# Substitutions in a minibinder against a bacterial SRPBCC family protein

The target is a bacterial SRPBCC family protein, or possibly one domain of it.

Target sequence: MAGITVGTTIDATPEQVWDVVGVVADHVDWMHDAVAIRFTSATTSGVGTTFDCDTKVGPFRLTDQMEITRWEDARVMGVRHVGMVTGVGEFTLVPTPPGRTEFIWRETLHFPWWMGGPIGATVGGVFLRLIWKRNLRGLKRIVEARSR

Starting binder sequence: NDEDEEYIRDMRRGISVVIALIRLIIALAASGDDSSANRRLIRFLIKVVIAGIEVISDDIEDFLESQ

All structures and binding outcomes here are computed predictions, and none comes from an assay.

(1) If L21→A + F44→K were made in the binder, binding to the target would probably be untouched. L21, on helix 1, only grazes target V123, while F44, on helix 2, rests against target F60. Neither replacement holds a steady contact, and binder E54 gains a hydrogen bond to the backbone of target G58, which may offset the loss. The starting design is retained.

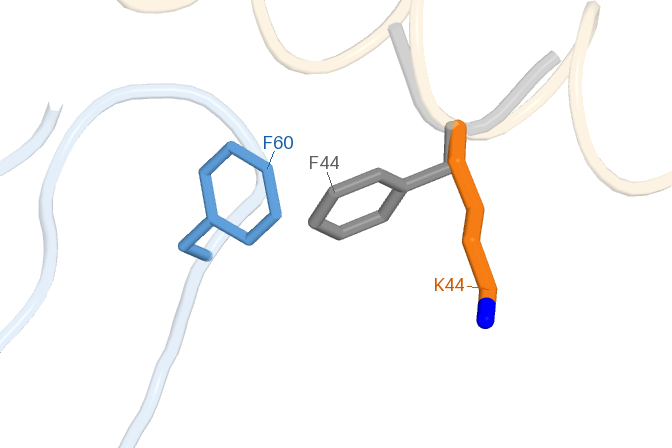
Binder F44→K beside target F60, with the old side chain gray, the new one orange and the target residue blue. The close-ups each come from a single predicted structure, whose polar contacts are dashed; some don't hold up in repeat predictions, and the text doesn't count them.

(2) Our model suggests that E6→Q + G52→L hinders recognition of the target. On helix 1, Q6 gives up the salt bridges to target R129 and K133. On helix 2, L52 meets target F127, as do binder V55 and I56, but binder V18, K47 and A51 lose packing against target F127, F60 and V57, respectively. Either lost charge pairing or added bulk could be responsible, and both substitutions are dropped.

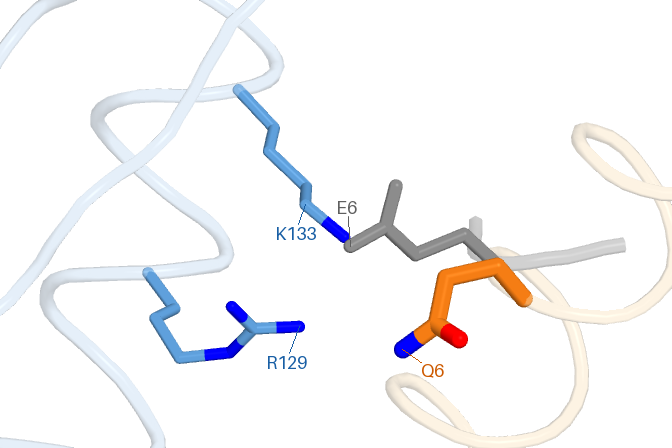
Binder E6→Q with target R129 and K133.

(3) For the K47→E + F63→Q variant, binding probably persists unchanged. On helix 2, E47 keeps the lysine's contact with target P59 but not F60. Q63 forms a hydrogen bond to target R137, where the phenylalanine has no steady partner. Binder I56 gains target F127 while binder A51 loses target V57. Gains and losses may cancel, and the pair is not kept.

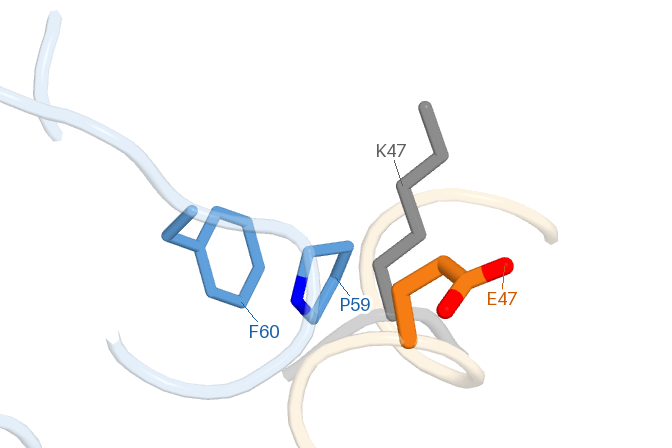
Binder K47→E with target P59 and F60.

(4) With V17→S applied, binding is presumably maintained. V17, on helix 1, lies against the hydrophobic target residues V123, V126 and F127, whereas the smaller serine reaches only F127. The bond from binder E54 to target G58 reappears, perhaps compensating. Valine stays in place.

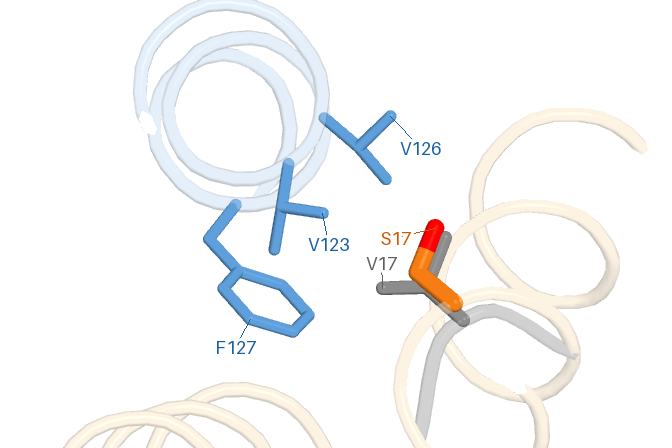
Binder V17→S with target V123, V126 and F127.

(5) Predicted affinity after R13→W is reduced. R13, on helix 1, leans on target V126 despite lying near the like-charged target R129. Tryptophan removes that charge but hardly reaches V126, suggesting that the packing matters more than relief from repulsion. The substitution is discarded.

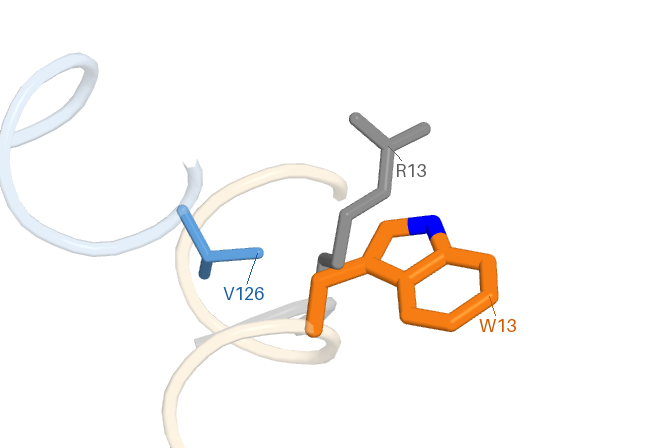
Binder R13→W with target V126.

(6) If E6→W + D59→R were made, binding would probably be severely compromised. W6 forfeits the salt bridges to target R129 and K133. On helix 2, R59 contacts target R134 but replaces a salt bridge to target R137 with a nearby like charge. Binder R13 also loses its hold on target V126. Removing acids and adding a base plausibly suits this positive surface poorly, although the two effects are not separated. Neither substitution is kept.

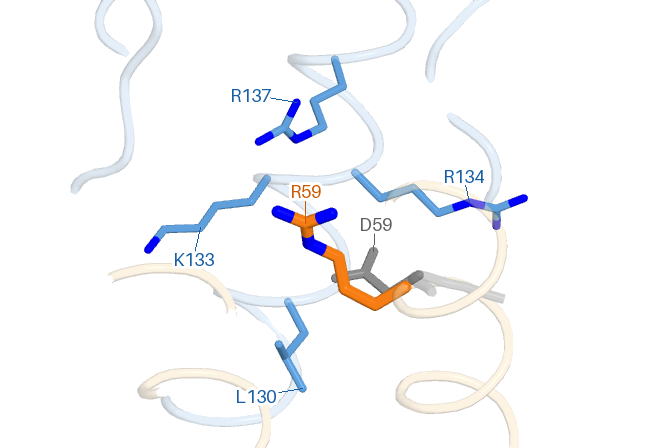
Binder D59→R with target L130, K133, R134 and R137.

(7) Our model suggests that S66→F does not affect recognition of the target. S66, near the end of helix 2, has no steady contact, while phenylalanine lies against target K140 and R141. The added packing brings no evident benefit, which the contacts do not explain, and serine remains.

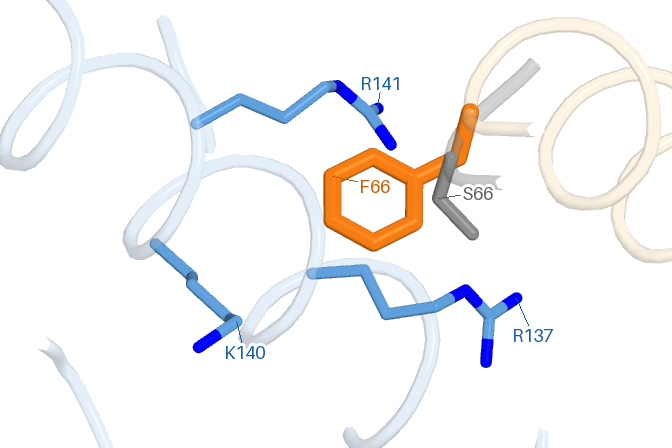
Binder S66→F with target R137, K140 and R141.

(8) For the R13→P + F44→Y variant, binding probably deteriorates. Y44 retains target F60 and adds packing and a backbone hydrogen bond with target M115, and binder E54 again bonds to target G58. However, P13 only brushes target V126, binder E6 loses its salt bridges, and binder D10 loses its bridge to target R129. Proline may distort helix 1, though this round does not isolate it. The pair is set aside.

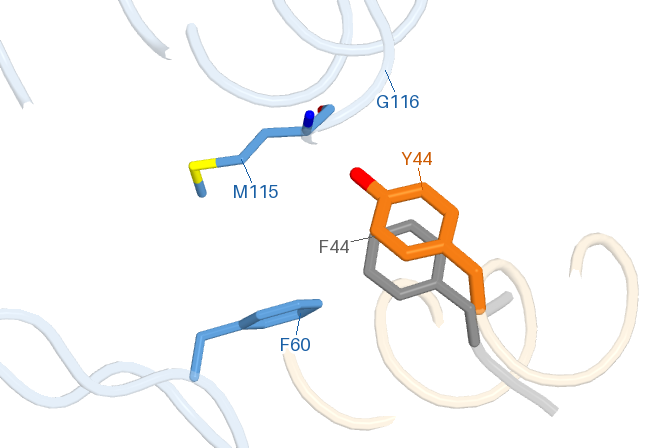
Binder F44→Y with target F60, M115 and G116.

(9) With F63→Y applied, binding is presumably maintained. Tyrosine settles against target R137, where phenylalanine makes no lasting contact. As in round 7, extra aromatic packing near the end of helix 2 seems to add little. The starting sequence remains the best design so far.

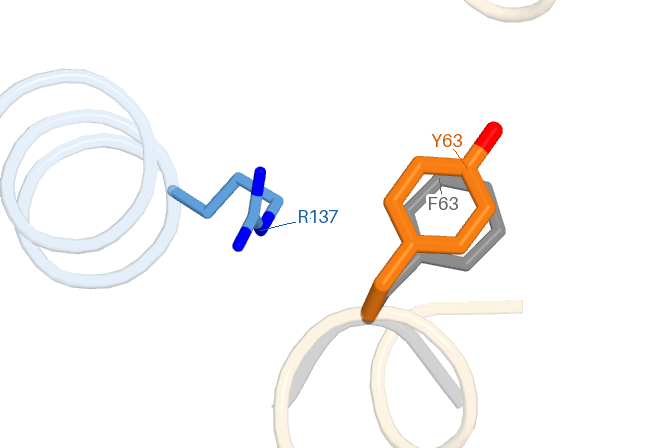
Binder F63→Y with target R137.

(10) Predicted affinity after V17→T is improved. Threonine keeps valine's contacts with target V123 and F127 but loses V126, and binder E54 bonds to the backbone of target G58. That bond also accompanies serine in round 4, without a gain, so threonine's advantage may lie in permitting it while its branched side chain still reaches V123. This variant becomes the best design so far.

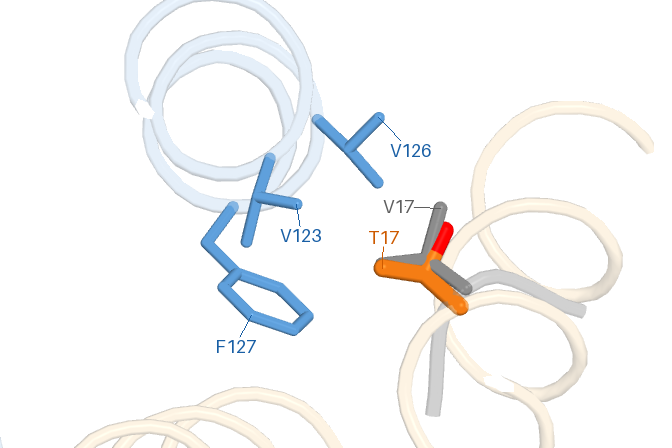
Binder V17→T with target V123, V126 and F127.

(11) If V55→I were added, binding would probably be untouched. V55, on helix 2, sits against target L130 and I131, and the longer isoleucine also reaches target V57 and F127. Fuller coverage of this hydrophobic patch appears insufficient by itself, and the variant is not adopted.

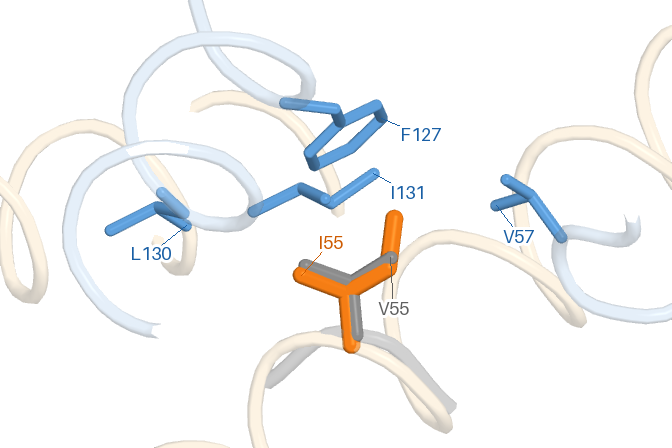
Binder V55→I with target V57, F127, L130 and I131.

(12) Our model suggests that V55→I + D58→N does not affect recognition of the target. I55 makes the same wider contacts. One turn along helix 2, N58 touches target R134 without aspartate's salt bridge. Binder D62 switches its bridging from target R137 and R141 to R134, possibly covering for the missing charge. The best design so far still carries only V17→T.

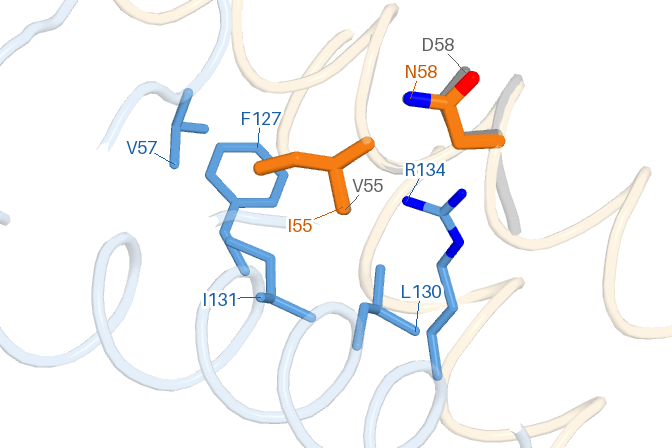
Binder V55→I + D58→N with target V57, F127, L130, I131 and R134.

(13) For the V55→I + F63→L variant, binding probably improves. I55 again spans the hydrophobic patch, while L63, replacing a residue with no steady contact, merely skims target R137. At the start of helix 1, binder E3 now meets target T8 and binder Y7 meets target K133. Binder D4 forms a salt bridge to target R137 as binder D59 loses its own.

Because V55→I alone is neutral in round 11, leucine appears to contribute, perhaps indirectly by letting helix 1 settle against the target. Whether it would suffice without I55 is untested. Both substitutions are carried forward with T17.

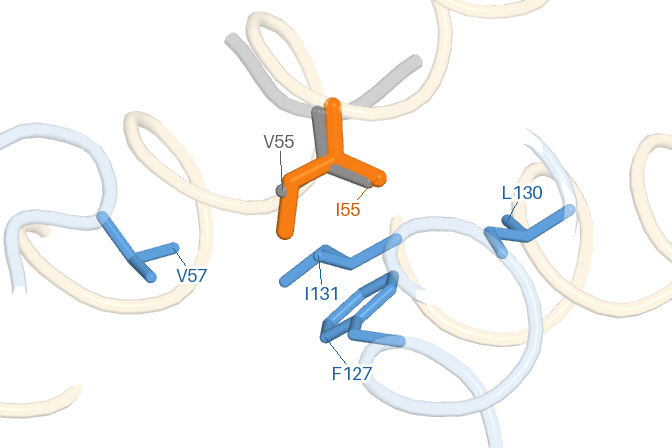
Binder V55→I among target V57, F127, L130 and I131.

(14) With I56→V applied, binding is presumably maintained. I56, on helix 2, makes only glancing contact with target F127 and L130, and valine just brushes L130. There is apparently little packing to lose here, and isoleucine stays.

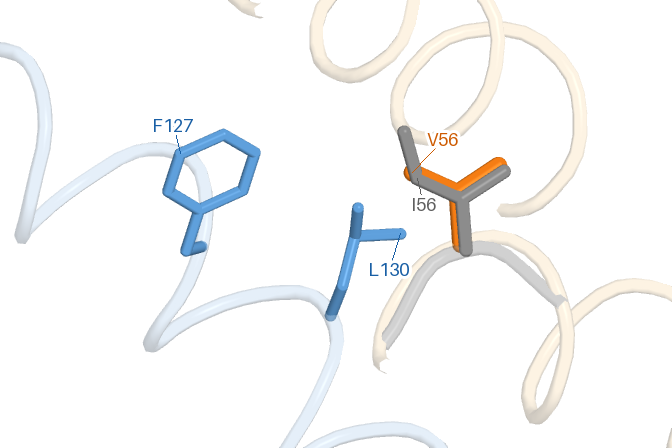
Binder I56→V with target F127 and L130.

(15) Predicted affinity after R13→V is unchanged. Valine preserves the packing against target V126 and removes the like charge near target R129. Taken with the tryptophan and proline variants of the starting design, this suggests that contact with V126 matters more than charge at this position. Arginine is retained.

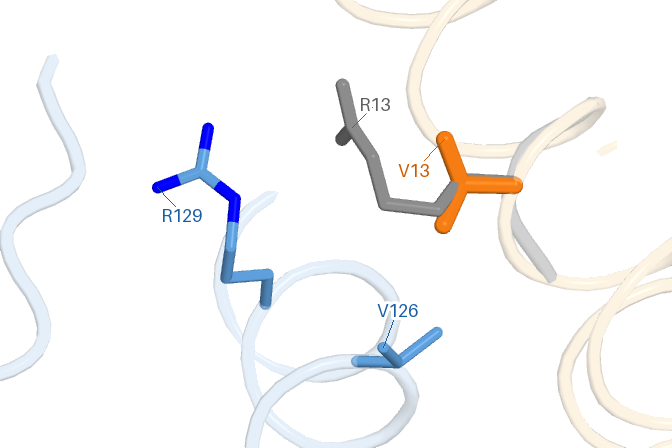
Binder R13→V with target V126 and R129.

(16) If K47→R + D58→T were made, binding would probably stay the same. R47 keeps target P59 and F60 and adds a hydrogen bond to the P59 backbone. T58 still touches target R134 but lacks the salt bridge, and binder E54 loses its bond to target G58. These changes may balance, and the pair is not adopted.

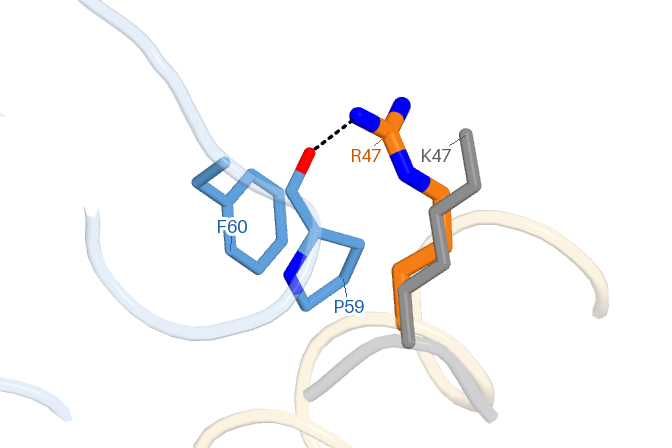
Binder K47→R with target P59 and F60.

The best design overall comes from round 13 and carries V17→T + V55→I + F63→L. It is predicted to bind far better than the starting design, and its interface is modelled with confidence.

Final binder sequence: NDEDEEYIRDMRRGISTVIALIRLIIALAASGDDSSANRRLIRFLIKVVIAGIEIISDDIEDLLESQ

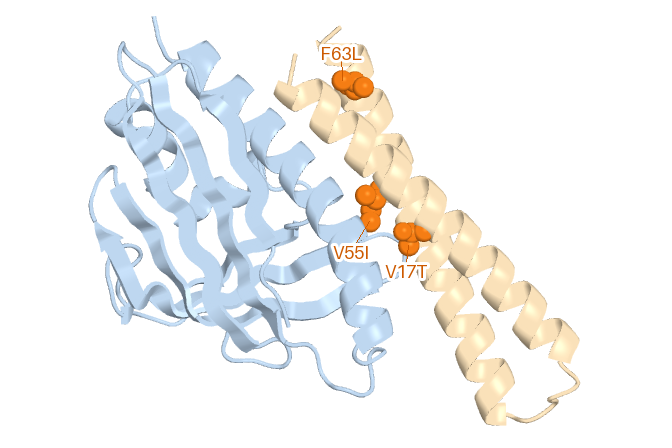
The final complex, with the target pale blue, the binder pale orange and side chains that differ from the start as orange spheres.

The predictions favor a binder that combines hydrophobic packing with acidic side chains. Binder T17, V18, L21 and I55 cover the patch formed by target V123, F127, L130 and I131. Threonine is preferred over valine or serine at position 17, and isoleucine at 55 is favored together with leucine at 63. Binder F44, K47, V48 and A51 surround target F60, although 44 and 47 seem tolerant of change, and binder E54 bonds to the backbone of the same loop. Binder position 13 appears to need a side chain that stays against target V126, as arginine and valine do.

The basic target residues K133, R134, R137 and R141 are matched by binder D4, E6, D10, D58 and D62, of which D58 appears replaceable. The predictions argue against tryptophan at binder position 13. They also caution, from paired substitutions only, against losing the acid at 6 or placing proline at 13, leucine at 52 or arginine at 59.